User: The target is a PIN domain-containing protein from Cyanophyceae: MIKAIIADTIPLYALVDSSDQYYGKARSELLKIQQLKIQVIIPYPIALECYSLVLYRLGNQNAHRFAQQIKDSAQLIQPTNEDYHLAWQKIKQYSDQKITLFDAVTATISQRLNYPVWTYDYHFDLMSIPIWRDS

The starting design is a 64-residue minibinder: NYAFPYMPFALHLSDDTYDEYMKMAADFKAKHGKDDDVAEKFAALMKKFIKKHSDQYQAFLALN

A model of the two together, with the target as the first chain:
């Protein structure tokens, strides 16, 4: 029984933007997450990345509402100094791949907490990070 | 937490209804935020809120 998942930017952004190719999938998965009582954990760097995308693509009102909602309703965690150190090592380990530091720090948090990642990015498969998938 | 599943709906509310939602959610958190059954209580509250604003909820569902 999965108790919690680590959210990546892709499904979070998709929940906000009805034109996103993953809008329907992310909403369907959110309903399943609610049904299964799974906790959603958002690393602060992911919250910042997603806010920036919402602001740039959808404007101030959407971004401010997004920030209000995740501040009030999500479990936000700060990566530790060790999380960032290990994230840099992942970038070096997978240097032949276009892995962002956002992906790397998310992967390190997933490994430290032993929770799968909620994402549609195949790079987490490449890093051998379990991805939560609605069966 | 218990309110996160409602974030997509909240983002699509009119300005006045969003303000109503934020006040309702803040009041709920103050009274019940640490209750063991907080998720069930908030779901019941949201059922009433959705019924009250059913036109906006139907519009939100239609975005799909």
């Amino acid at each position: 029984m999965i108790k919690a998942i680590i959210a990546d930017t892709i499904p979070l952004y998709a929940l906000v933007d009805s034109s996103d190719q993953y809008y329907g999938k992310a909403r369907s998965e959110l309903l399943k997450i609610q049904q299964l009582k799974i906790q959603v954990i958002i690393p602060y760097p992911i919250a910042l990345e997603c806010y920036s995308l919402v602001l740039y693509r959808l404007g101030n009102q959407n971004a401010h509402r997004f920030a209000q909602q995740i501040k009030d309703s999500a479990q936000l965690i700060q990566p530790t100094n060790e999380d960032y150190h290990l994230a840099w090592q992942k970038i070096k380990q997978y240097s032949d791949q276009k892995i962002t530091l956002f992906d790397a720090v998310t992967a390190t948090i997933s490994q430290r907490l032993n929770y799968p990642v909620w994402t549609y990015d195949y790079h987490f498969d490449l890093m051998s990070i379990p991805i939560w998938r609605d069966s | 937490n218990y309110a996160f599943p409602y974030m997509p709906f909240a983002l699509h509310l009119s300005d006045d209804t969003y303000d109503e939602y934020m006040k309702m959610a803040a009041d709920f958190k103050a009274k019940h935020g640490k209750d063991d059954d907080v998720a069930e209580k908030f779901a019941a509250l949201m059922k009433k809120f959705i019924k009250k604003h059913s036109d906006q909820y139907q519009a939100f569902l239609a975005l799909n």

How does it sit on the target?

Model: Every structure and binding effect described here is computed, not measured. The binder's first helix lies against a largely hydrophobic surface. Its Phe4 nestles among target Leu12, Leu30, Val40, Ile42, Ser73 and Ala74, its Met7 meets target Leu15, Phe66, Gln69 and Ile70, and its Pro8 and Leu11 extend the patch.

Polar contacts surround this core. Target Arg65 forms hydrogen bonds to the binder's backbone and a salt bridge with binder Asp15, while binder Tyr18 bonds to target Gln68 and Gln69. From the fourth helix, binder Phe60 and Leu63 reach target Arg27 and Tyr23, respectively.

User: What does the binder replacement P5A do?

Model: It gives a predicted gain and becomes the working design. Alanine rests against target Gln34 just as proline does, so the contacts offer little explanation. Removing proline's backbone constraint may let the first helix settle more comfortably.

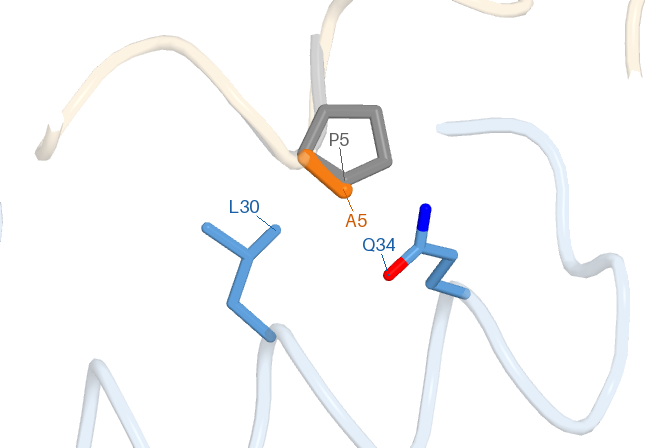
P5A beside target Leu30 and Gln34, with the old side chain gray, the new one orange and target residues blue. Only one of the repeated predictions is pictured each time, with dashes for its possible hydrogen bonds; the text follows the consensus of the predictions, so the two can differ.

User: What about adding L11M/D19E/N64M?

Model: Predicted affinity is higher, and all three are carried forward. In the first helix, Met11 keeps leucine's contacts with target Val16 and Arg65 and adds Asn62 and Phe66, plausibly through its longer, flexible chain. At the binder's tail, Asn64 only grazes the target, whereas Met64 lies against target Arg27. Binder Ala10 gains a backbone hydrogen bond to target Arg65, and position 19 stays out of contact. No one replacement can take the credit.

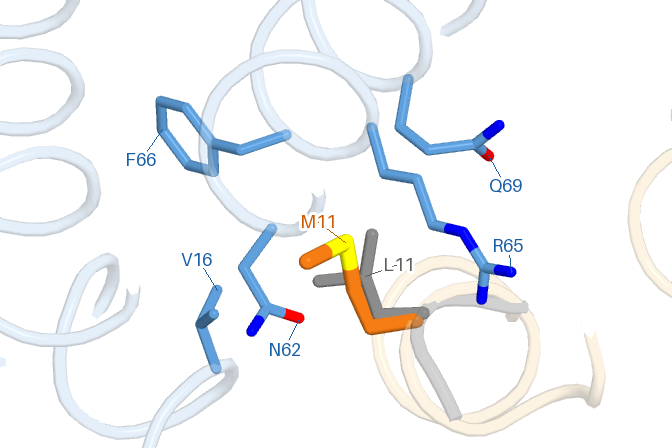
L11M with target Val16, Asn62, Arg65, Phe66 and Gln69.

User: How does D37N/F60Q fare?

Model: This candidate is a poorer predicted binder and is set aside. Binder Phe60 leans on target Arg27, but Gln60 finds no lasting partner, and loop position 37 has none either way. Binder His12 gains contacts with target Val16 and Tyr23, while binder Met7 loses target Ile70. Giving up an aromatic ring against arginine may contribute.

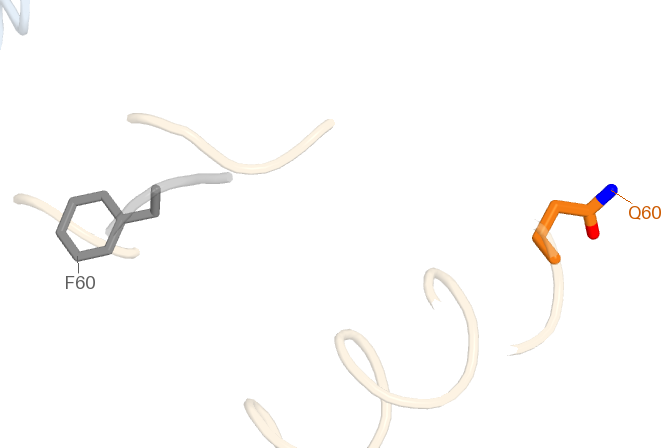
F60Q, with the old binder laid onto the new pose and no target residue near enough to draw.

User: And D37N/V38A/F60Q?

Model: The predicted loss is large. Gln60 only brushes target Tyr23 and Arg27, and binder Tyr6 loses its hydrogen bond to target Gln34. The difference from the previous candidate is V38A, in the third helix. Neither side chain there engages the target, so its effect is presumably indirect.

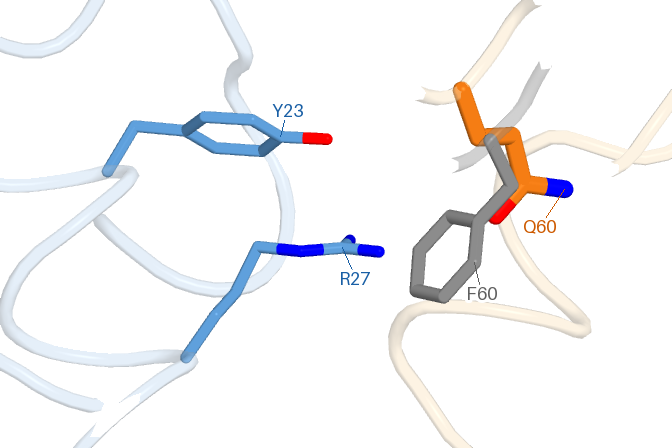
F60Q with target Tyr23 and Arg27.

User: What happens with P8T/M11E?

Model: It is predicted to be severely damaging, and the binder cannot be placed reliably. In the working design, Pro8 covers target Leu15 and Leu30, and Met11 reaches target Val16 and Phe66. A hydroxyl and a negative charge probably suit this greasy surface poorly, though their effects cannot be separated.

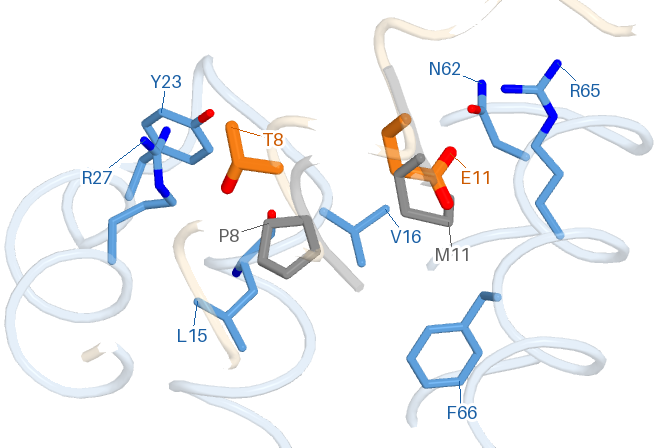
M11E and P8T laid onto the earlier design's pose, near target Leu15, Val16, Arg65 and Phe66.

User: How about D27E/V38A/F60Q?

Model: Predicted affinity is lower. Gln60 trades the ring's packing on target Arg27 for a hydrogen bond, and binder Leu63 leaves target Ser18. Binder positions 27 and 38 stay off the interface. V38A appears here without a large loss, so its cost seems to depend on the accompanying replacements.

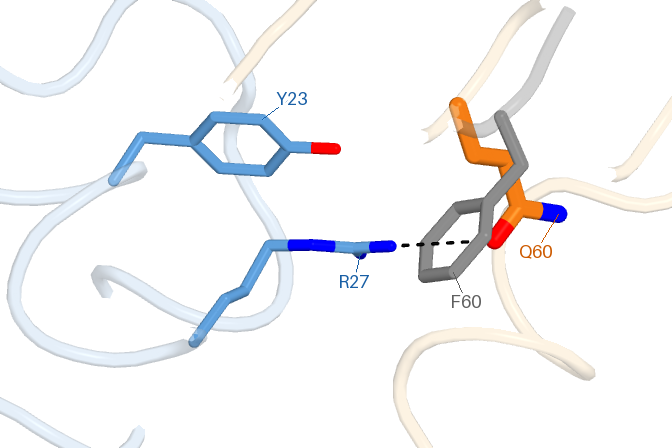
F60Q beside target Tyr23 and Arg27.

User: What comes of P8V/S14N/L61I?

Model: It is a much poorer predicted binder. Val8 still touches target Leu15 and Leu30, and binder positions 14 and 61 remain marginal. However, binder Phe4 loses target Ile42, Met7 loses target Leu15, and Ala10 loses its bond to target Arg65. Branched valine may shift the first helix, but it is not tested alone.

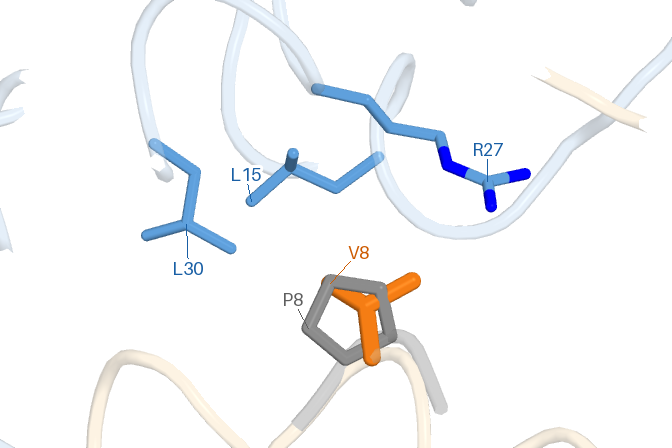
P8V with target Leu15, Arg27 and Leu30.

User: What does F60Q do by itself?

Model: It brings a predicted loss. Gln60 hydrogen-bonds to target Arg27, and binder His12 engages target Val16 and Tyr23. Meanwhile, binder Met7 parts from target Phe66 and Ile70, and binder Leu63 from target Ser18. In this setting, the new contacts apparently do not repay the lost packing.

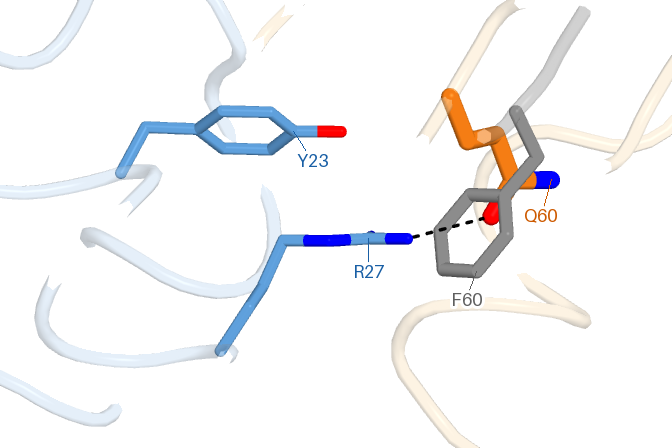
F60Q near target Tyr23 and Arg27.

User: And D27E alone?

Model: It is predicted to be tolerated, with no advantage, so the working design stands. This second-helix position has no persistent target contact before or after, and glutamate keeps the same charge.

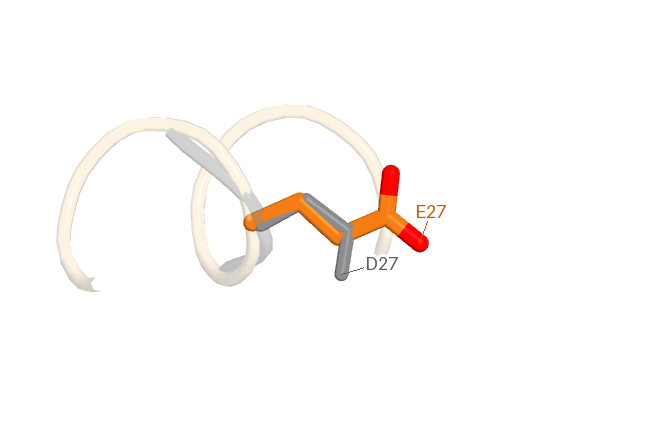
D27E, with no target residue close enough to draw.

User: What about A30K?

Model: Predicted affinity is essentially unchanged, and the replacement is not kept. This is another second-helix site away from the interface, which probably explains why a long, charged side chain makes little difference.

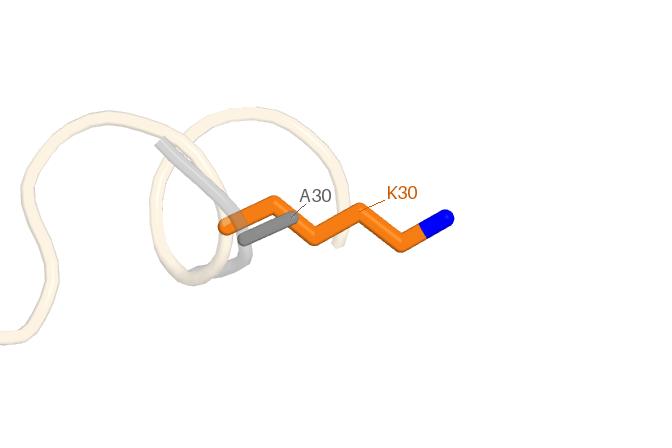
A30K, with no target residue within drawing range.

User: How does H12Y/Y21K compare?

Model: Predicted affinity is far lower, and no dependable pose emerges. In the working design, His12 only skims target Val16, Tyr23 and Arg65, and Tyr21 skims target Gln69. Such light contacts do not explain the result. A bulkier ring might crowd the first helix, or losing an aromatic from the second might disturb the fold.

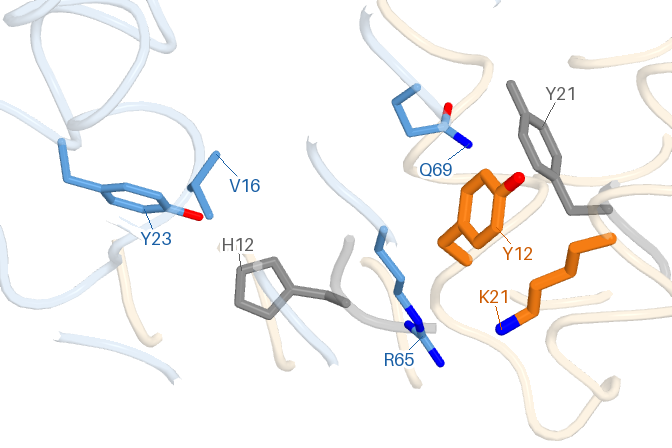
H12Y and Y21K laid onto the earlier design's pose, with target Val16, Tyr23, Arg65 and Gln69.

User: What is the result of A3E/S14T/Y18L?

Model: A large predicted loss. In the second helix, Leu18 still rests on target Arg65, but without tyrosine's hydroxyl it cannot bond to target Gln68 and Gln69. In the binder's loops, Glu3 settles against target Ser73 and Thr14 stays peripheral. Binder Met7 exchanges target Phe66 and Ile70 for Val16. The missing hydrogen bonds are a plausible cause, though not an isolated one.

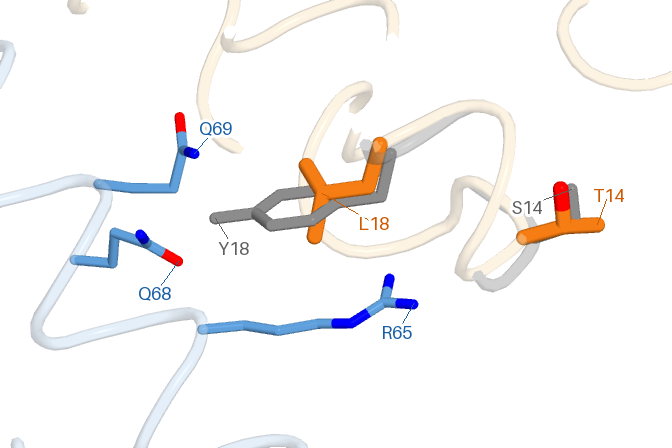
Y18L and S14T with target Arg65, Gln68 and Gln69.

User: And A5V/S14G/L63F?

Model: This set is predicted to be very damaging. Val5 adds target Leu31 to alanine's contacts with target Leu30 and Gln34, but neighboring binder Tyr6 loses its hydrogen bond. Phe63 abandons target Ser18 and Tyr23 for Arg27, which binder Met64 no longer reaches. The larger side chains may displace their neighbors, and Gly14 may loosen its loop.

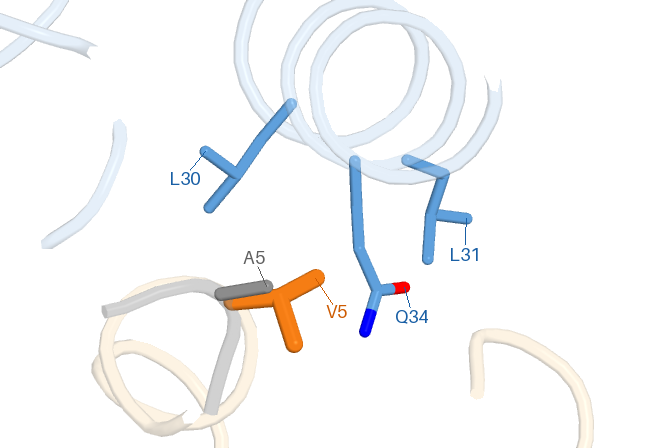
A5V with target Leu30, Leu31 and Gln34.

User: What does A5D/H12A/L63E give?

Model: A far poorer predicted binder. Asp5 keeps target Gln34 but loses Leu30, and Ala12 merely grazes target Arg65. Glu63 gains a hydrogen bond to target Tyr23, while binder Tyr6 and Ala10 lose theirs to the target. A short, charged side chain beside the hydrophobic patch could be costly, but any of the three may contribute.

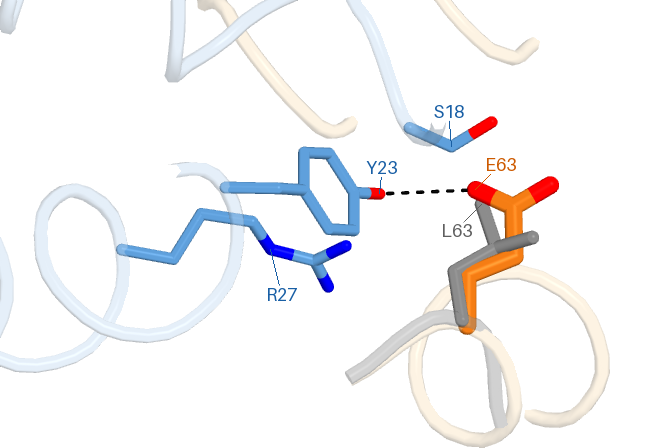
L63E with target Ser18, Tyr23 and Arg27.

User: How about A5K/T17A/I50K?

Model: Predicted affinity is about the same, so nothing is carried forward. Lys5 keeps target Gln34 but not Leu30, and binder positions 17 and 50 stay out of contact. Binder Tyr6 loses its bond to target Gln34, while binder Met64 gains target Ser28. Losing that bond therefore need not be costly.

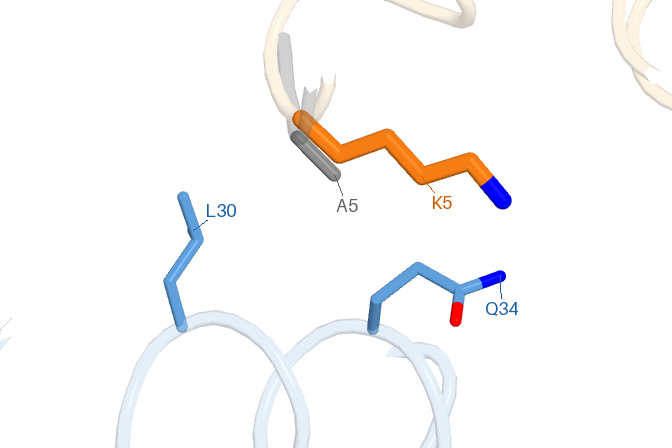
A5K with target Leu30 and Gln34.

User: What happens with I50M/F60Q?

Model: The pair is predicted to be advantageous and becomes the working design. Gln60 both lies against target Arg27, as phenylalanine does, and hydrogen-bonds to it. Binder His12 bonds to the backbone of target Leu15 and Val16, although binder Met7 loses target Ile70 and binder Ala10 its bond to target Arg65.

Since F60Q alone is a predicted loss, I50M makes the difference here. Met50, in the third helix, has no stable target contact, so it may act through the binder's internal packing. Its effect without Gln60 is unknown.

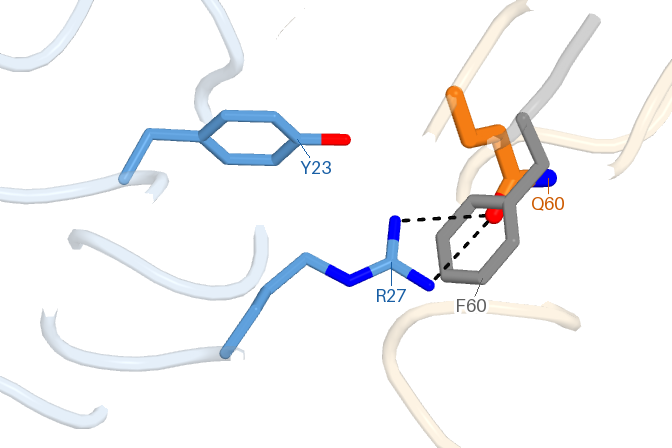
F60Q alongside target Tyr23 and Arg27.

User: What does F4N do to that design?

Model: Predicted affinity is much lower. Phe4 spans target Leu30, Val40, Ile42, Ser73 and Ala74, whereas Asn4 retains only Ser73. Binder Tyr6 also loses its bond to target Gln34. A small polar amide most likely leaves this hydrophobic pocket unfilled.

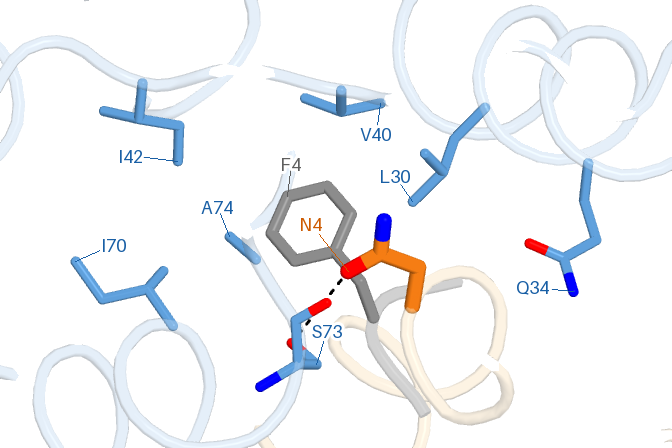
F4N with target Leu30, Val40, Ile42, Ser73 and Ala74.

User: And F9I/L13S?

Model: It produces a large predicted loss. In the first helix, Ile9 gives up a faint touch on target Arg27, while loop residue Ser13 keeps the backbone bond to target Arg65. Binder Ala10 gains contacts, but Leu63 moves from target Tyr23 to Leu31, and Met64 leaves target Gly24 and Arg27. The local changes explain little; binder Phe9 and Leu13 may help hold the fourth helix in place.

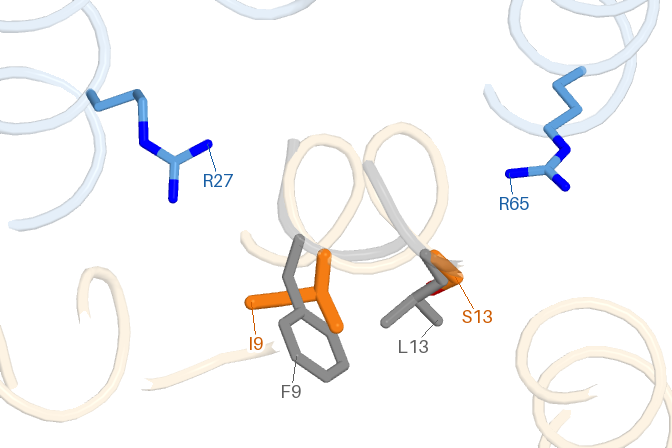
L13S and F9I with target Arg27 and Arg65.

User: Which design comes out best overall?

Model: The one carrying P5A/L11M/D19E/I50M/F60Q/N64M: NYAFAYMPFAMHLSDDTYEEYMKMAADFKAKHGKDDDVAEKFAALMKKFMKKHSDQYQAQLALM

It is a far better predicted binder than the starting design, with a confidently modelled interface.

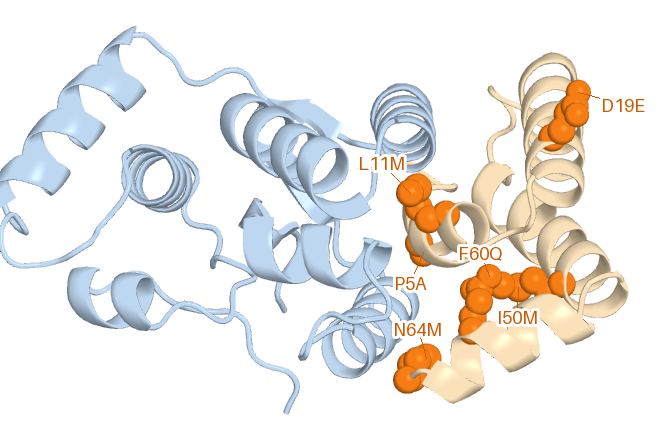
The final complex, with the target pale blue, the binder pale orange and side chains that differ from the start as orange spheres.

User: What does this target want from a binder?

Model: The predictions favor a hydrophobic face on the first helix: an aromatic Phe4 in the pocket around target Val40 and Ile42, with Met7, Pro8 and Met11 covering target Leu15, Val16 and Phe66. Alanine is preferred to proline at binder position 5.

Around that face, they favor polar partners. Binder Asp15 and the backbone at positions 11 and 13 hold target Arg65, Tyr18 offers its hydroxyl to target Gln68 and Gln69, and His12 bonds to the target's backbone. Near target Tyr23 and Arg27, the favored design has nonpolar Leu63 and Met64, plus Gln60, which helps only in the candidate that also carries Met50.

The clearest thing to avoid is a small polar residue at position 4. Combined replacements also argue, less directly, against polar residues at 8 and 11, removing the tyrosine at 18, and assuming that residues with little side-chain contact, such as binder Phe9, Leu13 and Tyr21, are free to change.